# Editing a nanobody against a putative quinol monooxygenase

The nanobody covered a patch near the C-terminus of its target, a putative quinol monooxygenase from Eubacteriales. The patch consisted of a helical stretch and a neighbouring β-strand, whose exposed backbone was lined with both hydrophobic and charged side chains. Nothing here was measured: all structures and outcomes came from structure prediction.

Target sequence: MSQSVITLNVIYTLKPGMASAFLNALAEDGVLDRIRQEAGCLQYEMFAAADTPDRLLLAEQWDSQANMDAHVAGPHFKTMQSIEGLHVDGVEVRRFDPPKD

Starting nanobody: QVQLQESGGGLEQPGGSLRLSCATSGVSVSINTIGWYRQAPGKQRELVATFASDGSTDYADFVEGRFTISRDNAKNTVYLQMNGLRPEDTAVYYCHAKLVLDGGLTWKYYWGQGTQVTVSS

Predicted structure:
């Protein structure tokens, strides 16, 4: 069977009123585009909750644990942490099991 | 509700000491990883020290033995004793909590509001 894709839903709860500032900081830095170019990155997309201000979903897919581990150890993850720390109250990450054969 | 409240920052001279506190509620310091990060103006936020649930500690290389992280489970509080302070230690210091749930399938991260440490040059 093929290597299983790792799927993560990352829920951001922003400090009140800070969702736009967070998204603007990400856009001005360009970090999302750099992460999308990392080895094994299959998806890295930010979505806004339609009915809940200051809630965002980052949808991630990685082709292997090794490539995801390299991302977490890398400089762009550190940039994400720096920007998160200025705008975000909490982060919840949910990992989904790979599909069965 | 998880809350992280930092205190103990201030102005110090080179070689001085400060003790930072992170009082936690809604998370147990005895079963979760609590740590300290710092961020200087124009710099990336960087890990300083962690206290893992199993009692193990880890330090960034730049600490060079000058800081000690500790835990008081009864007070649900984590401390950072900072000795031998240098001007380059000037930063906002943030408490960080990592909770691992659902057998490792869910992670939650929380940041405190930060406490300013300033070491005069």
């Amino acid at each position: 069977m093929s290597q299983s894709v790792i799927t993560l839903n990352v829920i951001y709860t922003l400090k009140p009123g800070m969702a736009s500032a967070f998204l603007n900081a990400l856009a001005e830095d360009g970090v999302l585009d750099r992460i999308r170019q990392e080895a094994g990155c299959l998806q890295y997309e930010m979505f806004a909750a339609a009915d809940t201000p200051d809630r965002l979903l980052l949808a991630e897919q990685w082709d292997s644990q090794a490539n995801m581990d390299a991302h977490v150890a890398g400089p762009h993850f550190k940039t994400m942490q720096s920007i998160e720390g200025l705008h975000v109250d909490g982060v919840e990450v949910r990992r989904f099991d790979p599909p069965k054969d | 509700q998880v809350q992280l409240q930092e205190s103990g920052g201030g102005l110090e001279q080179p070689g001085g000491s400060l003790r930072l506190s992170c009082a936690t509620s809604g998370v147990s310091v005895s079963i979760n990883t609590i740590g300290w990060y710092r961020q200087a103006p124009g710099k990336q936020r960087e890990l300083v020290a962690t206290f893992a649930s199993d009692g193990s500690t880890d330090y960034a290389d730049f600490v060079e033995g000058r800081f000690t992280i500790s835990r008081d489970n009864a007070k649900n509080t984590v401390y950072l004793q900072m000795n031998g302070l240098r001007p380059e230690d000037t930063a906002v210091y943030y408490c960080h909590a990592k909770l691992v749930l659902d057998g490792g399938l869910t992670w939650k991260y929380y940041w405190g509001q930060g406490t300013q440490v300033t070491v005069s040059s």

Residues are numbered sequentially along each chain, without an antibody numbering scheme. The binder's third hypervariable loop, CDR3, lay along the strand, where binder Leu105, Trp107 and Tyr109 formed backbone-to-backbone hydrogen bonds with target Arg95, Val93 and Val91, respectively. The binder's framework met the helical stretch: Gln44 contacted target Lys78 and Thr79, Arg45 contacted Ser82 and Gly85, and Trp111 rested on Gly85.

Each round edited the binder, starting from the best design so far, and was judged against that design. Edited positions lay in CDR3 unless otherwise noted.

Round 1. L105Y and Y109H changed both ends of the strand pairing. Leu105 had bonded to the backbone of target Arg95, while Tyr109 had bonded to Val91 and packed against Val91 and Val93. The variant came out far behind in the prediction, with no reliable binding pose. Histidine is smaller and more polar than tyrosine and may have covered the valines poorly.

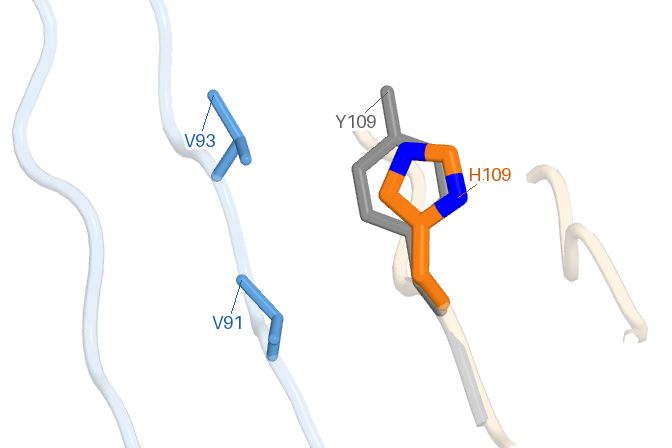
Y109H overlaid on the earlier pose by target Val91 and Val93, with the old side chain gray, the new one orange and target residues blue. Only one of the repeated predictions is pictured each time, with dashes for its possible hydrogen bonds; the text goes by what most predictions agree on, which may be fewer bonds.

Round 2. K108R, Y109H and Y110D replaced three neighbours, which had rested on target Glu92, the two valines and Gly90, respectively. Predicted affinity decreased sharply, and the binder could not be placed with confidence. His109 was again a suspect, although Asp110 might also have been repelled by the nearby target Asp89.

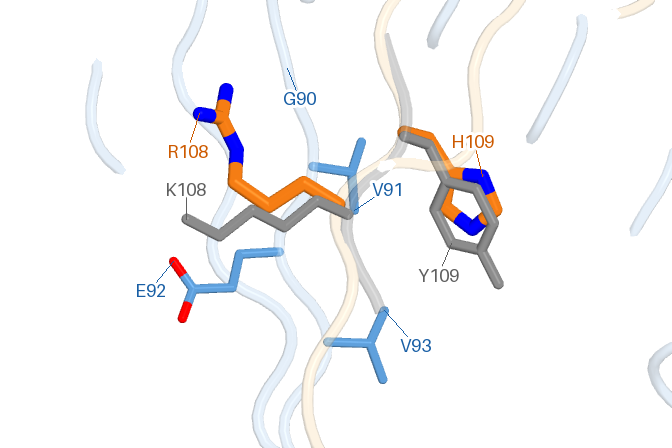
Y109H and K108R overlaid on the earlier pose, with target Gly90 to Val93.

Round 3. L105H, K108I and Y110S altered the residues that had met target Arg95, Glu92 and Gly90. This combination fell behind in the prediction. His105 kept the backbone bond and Ile108 still lay against Glu92, but Ser110 only grazed Asp89. Losing a positive charge beside the glutamate, or the ring over the glycine, could have been responsible.

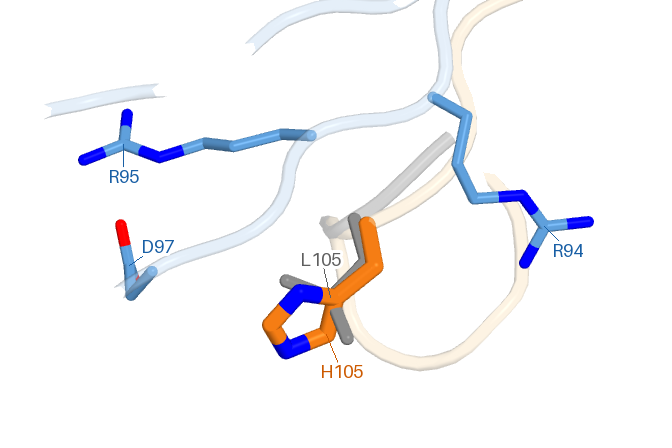
L105H beside target Arg94, Arg95 and Asp97.

Round 4. The edits were T106P, W107Y and Y110F. Thr106 had touched target Glu92 and hydrogen-bonded to Arg94, Trp107 had paired with Val93 and packed against it and Arg95, and Tyr110 had covered Gly90. A large decrease in predicted affinity followed, and no dependable pose emerged. Proline may have distorted the paired strand, and tyrosine offered less packing surface than tryptophan.

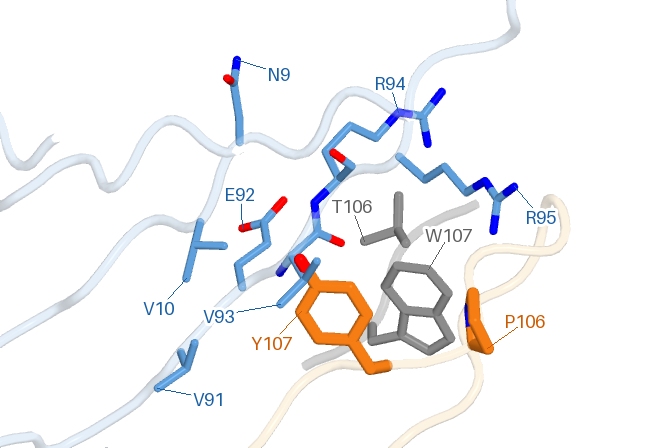
W107Y and T106P overlaid on the earlier pose, with target Asn9, Val10 and Val91 to Arg95.

Round 5. L105V shortened the residue bonded to target Arg95, and Y109W enlarged the ring lying on Val91 and Val93. Predicted affinity was essentially unchanged, so neither edit was kept. Both backbone bonds survived, and Trp109 retained the valine contacts while also packing against and hydrogen-bonding to target Glu84. A second large aromatic apparently suited this position.

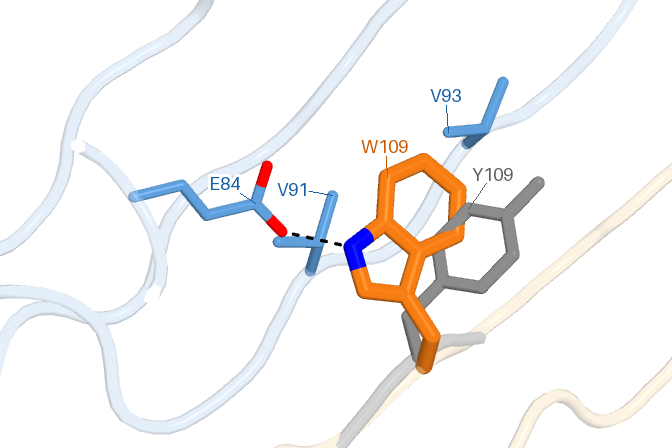
Y109W with target Glu84, Val91 and Val93.

Round 6. L105F and K108W put aromatic rings in place of the leucine paired with target Arg95 and the lysine against Glu92. The design came out behind in the prediction. Yet Phe105 added packing on Arg95, and Trp108 hydrogen-bonded to Glu92. These contacts did not explain the decrease, though the lost positive charge may have mattered.

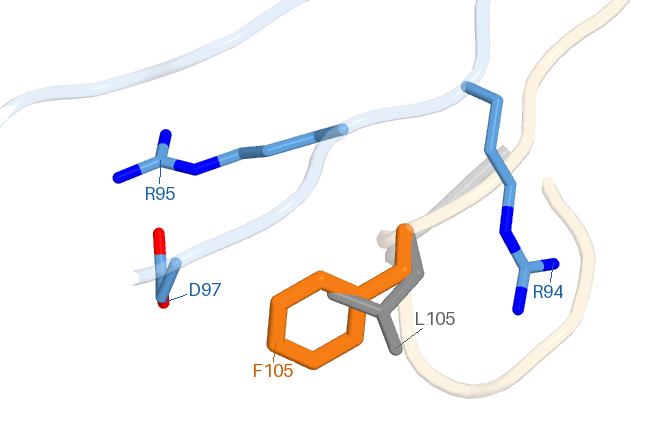
L105F near target Arg94, Arg95 and Asp97.

Round 7. D102Y, K108R and Y109D came together. Asp102 had formed a salt bridge with target Arg94, Lys108 had leaned on Glu92, and Tyr109 had covered the valines. Predicted affinity decreased steeply, leaving the pose uncertain. A short, charged aspartate at 109 was probably a poor partner for hydrophobic side chains.

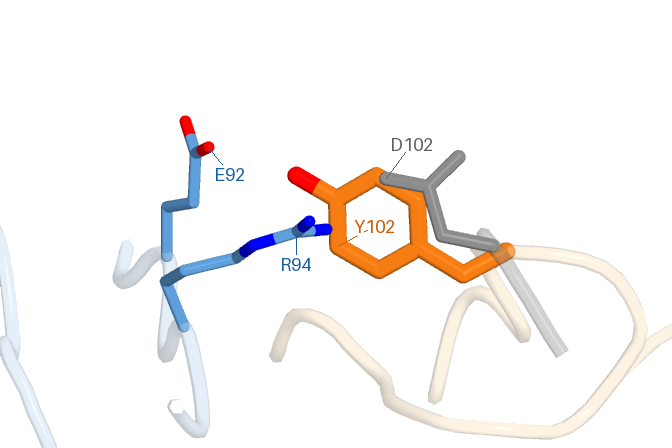
D102Y overlaid on the earlier pose, with target Glu92 and Arg94.

Round 8. L105Y and Y110P replaced the residues touching target Arg95 and Gly90. The variant finished about level in the prediction and was not adopted. Its pose differed, however: Tyr105 now packed and paired with Val93, while Pro110 made no lasting contact. The tie therefore said little about how either edit suited the original arrangement.

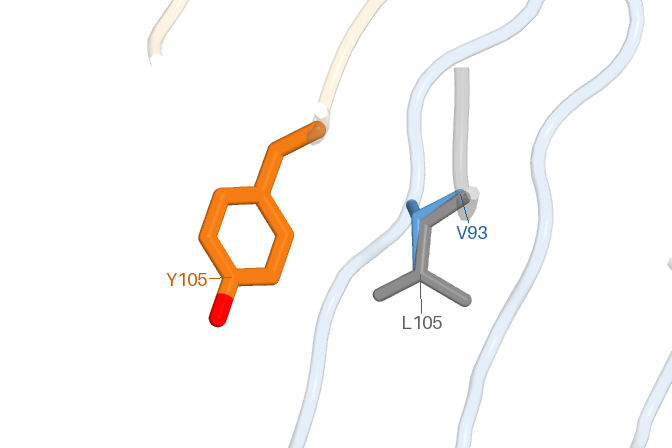
L105Y at target Val93, with the old binder laid onto the new pose.

Round 9. D102Y removed the acid bridging to target Arg94, and W107L removed the indole ring on Val93 and Arg95. Predicted affinity decreased, and the binder's placement was doubtful. Leucine is hydrophobic too, but perhaps lacked the broad, flat face needed to span a valine and an arginine.

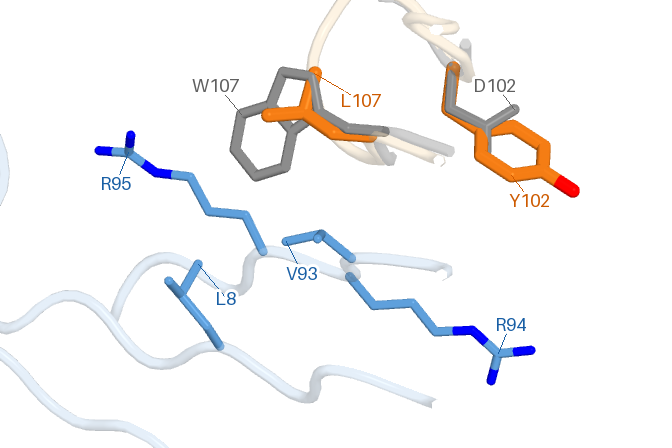
W107L and D102Y with target Leu8, Val93, Arg94 and Arg95.

Round 10. L105N and Y110L changed the backbone partner of target Arg95 and the ring above Gly90. The prediction put this pair behind and offered no trustworthy pose. Asparagine's weak preference for strands might have contributed, as might leucine's poorer fit over a flat glycine surface.

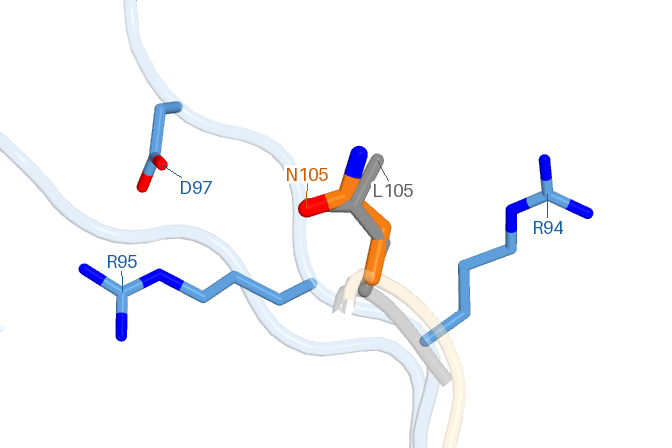
L105N alongside target Arg94, Arg95 and Asp97.

Round 11. D102G and Y109H replaced the salt-bridge partner of target Arg94 and the tyrosine on Val91 and Val93. The result came out far behind in the prediction, without a settled pose. Every design carrying His109 had now suffered heavily despite different accompanying edits, which pointed to the histidine as a likely cause.

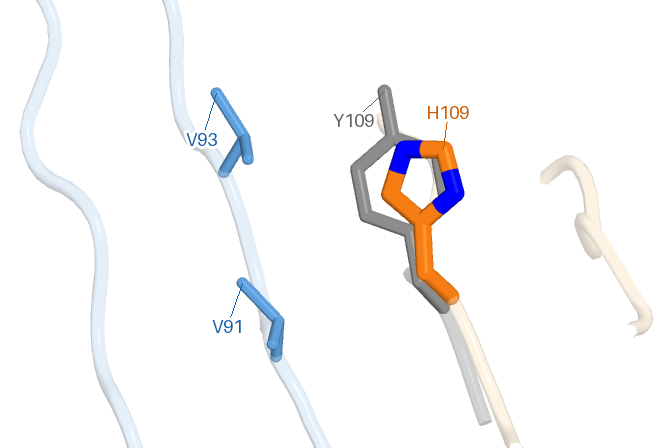
Y109H overlaid on the earlier pose beside target Val91 and Val93.

Round 12. I31K changed a CDR1 residue with no persistent target contact, while W107Y and Y109E changed the aromatics covering target Val91, Val93 and Arg95. Predicted affinity decreased, and no convincing pose was found. Shrinking one ring and replacing the other with an acid plausibly weakened the hydrophobic packing.

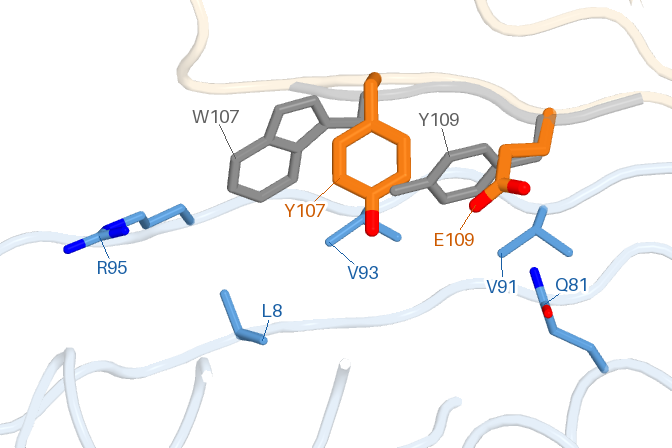
W107Y and Y109E with target Leu8, Gln81, Val91, Val93 and Arg95.

Round 13. D102T replaced the aspartate bridging to target Arg94, and Y110W enlarged the ring on Gly90. The variant came out far ahead in the prediction and became the best design so far. Thr102 had no stable contact, and Trp110 merely brushed Asp89 and Gly90. Elsewhere, binder Tyr109 left Val93 and gained packing and a hydrogen bond with target Glu84. Binder Gln113 gained a hydrogen bond to target Lys15, and Thr106 lost its bond to Arg94. The benefit may have come from this resettling of the interface, but neither edit could be credited alone.

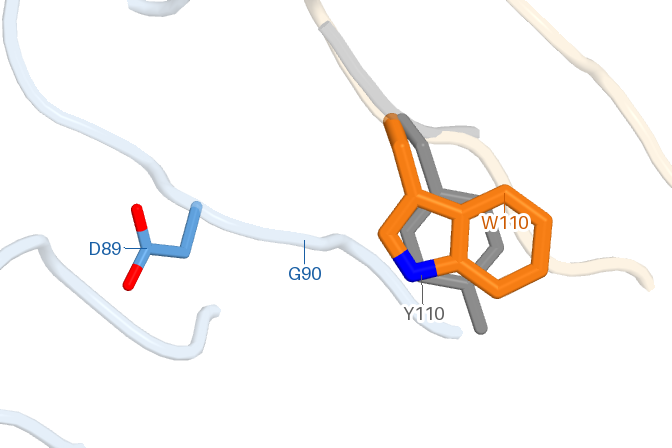
Y110W next to target Asp89 and Gly90.

Round 14. L105W and T106K were made on the design carrying Thr102 and Trp110, where Leu105 both paired with and packed on target Arg95, and Thr106 touched Glu92. Predicted affinity decreased. Lys106 formed a salt bridge with Glu92 and packed on Arg94, while Trp105 kept only the backbone bond. The lost packing, or a positive charge close to Arg94, may have outweighed the new bridge.

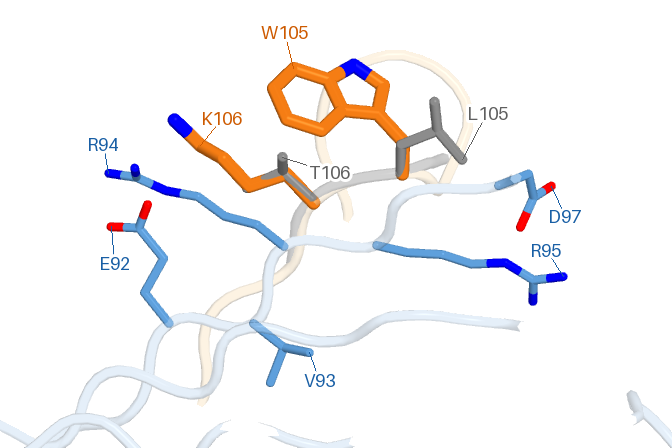
L105W and T106K with target Glu92 to Arg95 and Asp97.

Round 15. Y109I and W110F replaced the tyrosine engaging target Glu84 and Val91 and the tryptophan skimming Asp89 and Gly90. This design trailed far behind in the prediction and had no reliable pose. Isoleucine lacks both a ring and a side-chain hydrogen-bond donor, so hydrophobicity alone seemed insufficient at 109.

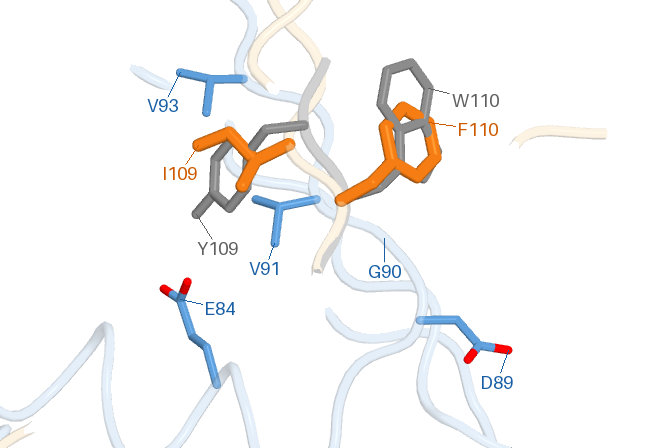
Y109I and W110F with target Glu84, Asp89, Gly90, Val91 and Val93.

Round 16. K108I and Y109T substituted β-branched residues for the lysine on target Glu92 and the tyrosine on Glu84 and Val91. Predicted affinity decreased greatly, and the pose was unresolved. Both new residues favor strands, but isoleucine offered Glu92 no charge, and threonine was probably too short to reach Glu84.

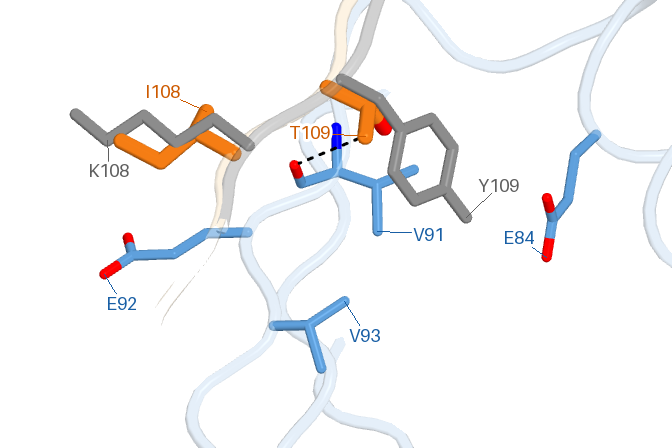
Y109T and K108I with target Glu84, Val91, Glu92 and Val93.

Round 17. W107I and W110R exchanged two tryptophans, one lying across target Val93 and Arg95, the other lightly touching Asp89 and Gly90. The prediction placed the variant far behind, with no confidence in its position. As with tyrosine and leucine, a smaller residue at 107 may have left the strand poorly covered.

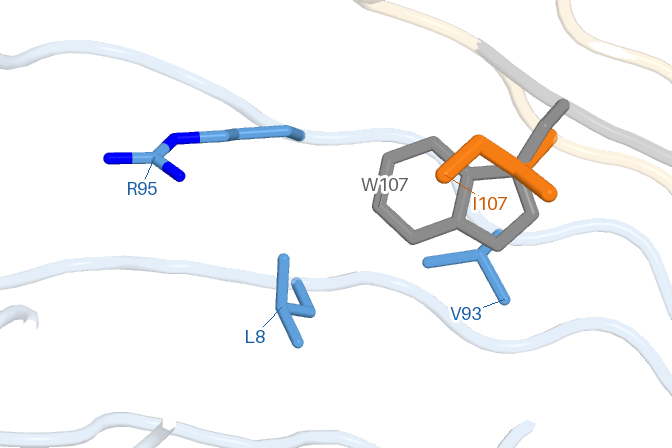
W107I near target Leu8, Val93 and Arg95.

Round 18. I31K altered the non-contacting CDR1 residue, T106I the threonine on target Glu92, and W110Y the ring near Asp89 and Gly90. Predicted affinity decreased by a wide margin. Lys31 made no steady contact, Ile106 packed on Glu92 and Arg94, and Tyr110 settled on Gly90. Meanwhile Leu105 lost its packing on Arg95, and Tyr109 its packing on Glu84. Trp110 may have supported its neighbours indirectly, though the other edits clouded that reading.

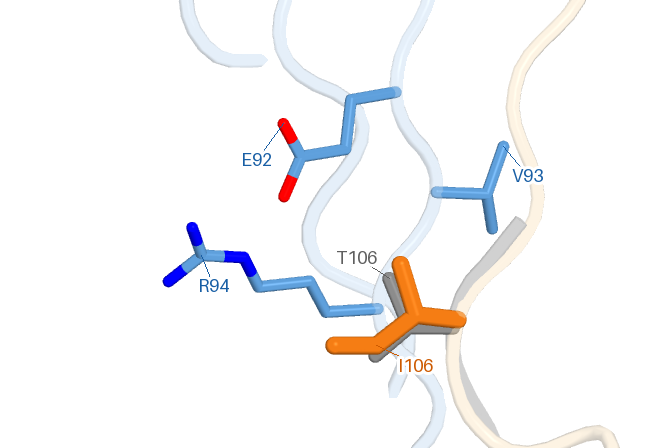
T106I with target Glu92, Val93 and Arg94.

Round 19. N32L and I34M changed CDR1 residues without regular target contacts, and K108R changed the lysine against target Glu92. Predicted affinity increased, and all three edits were kept. Arg108 added a salt bridge to its packing on Glu92, while Leu32 and Met34 stayed out of steady contact. The bridge was the most visible explanation, although CDR1 could have acted indirectly. K108R had previously appeared only alongside the loss of Tyr109, which may have masked a benefit.

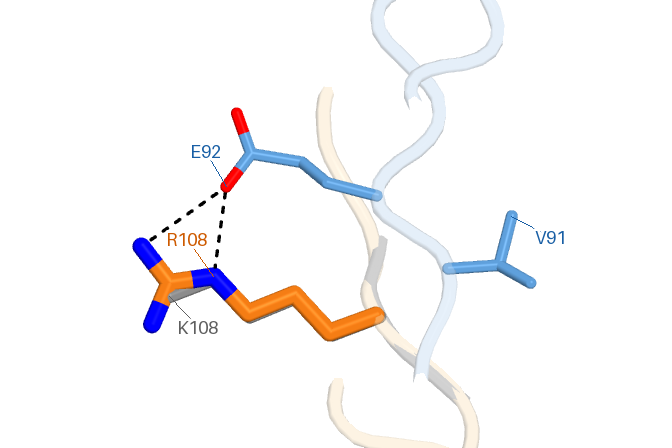
K108R with target Val91 and Glu92.

The round 19 design was the best overall, carrying N32L, I34M, D102T, K108R and Y110W. It came out far ahead of the starting nanobody in the prediction, with a confidently modelled interface.

Final nanobody: QVQLQESGGGLEQPGGSLRLSCATSGVSVSILTMGWYRQAPGKQRELVATFASDGSTDYADFVEGRFTISRDNAKNTVYLQMNGLRPEDTAVYYCHAKLVLTGGLTWRYWWGQGTQVTVSS

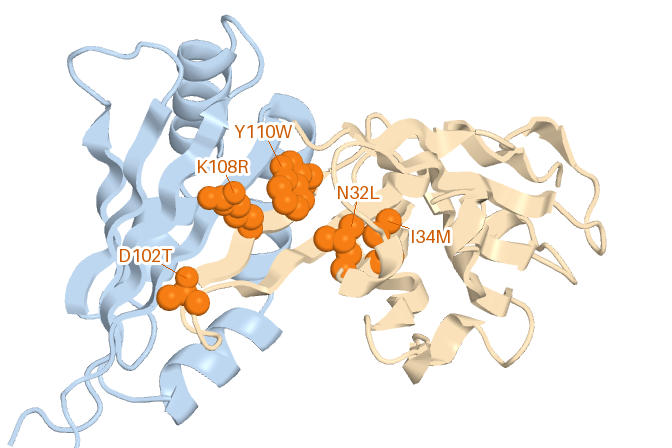
The final complex, with the target pale blue, the binder pale orange and side chains that differ from the start as orange spheres.

For this target, the predictions favored a CDR3 paired with the exposed strand through the backbones of binder positions 105, 107 and 109. They favored tryptophan at 107, across target Val93 and Arg95, and a large aromatic hydrogen-bond donor at 109, tyrosine or tryptophan, between Val91 and Glu84. The best design also had arginine at 108 opposite Glu92, tryptophan at 110 over Gly90, and modest-sized leucine and threonine at 105 and 106. Binder Gln44, Arg45 and Trp111 held the helical stretch but were never varied, and the salt bridge to target Arg94 was dispensable.

Because edits always came in groups, these preferences remained inferences. The clearest things to avoid were smaller residues at 107 and 109, and probably the loss of positive charge at 108. Extra contacts alone did not guarantee higher predicted affinity.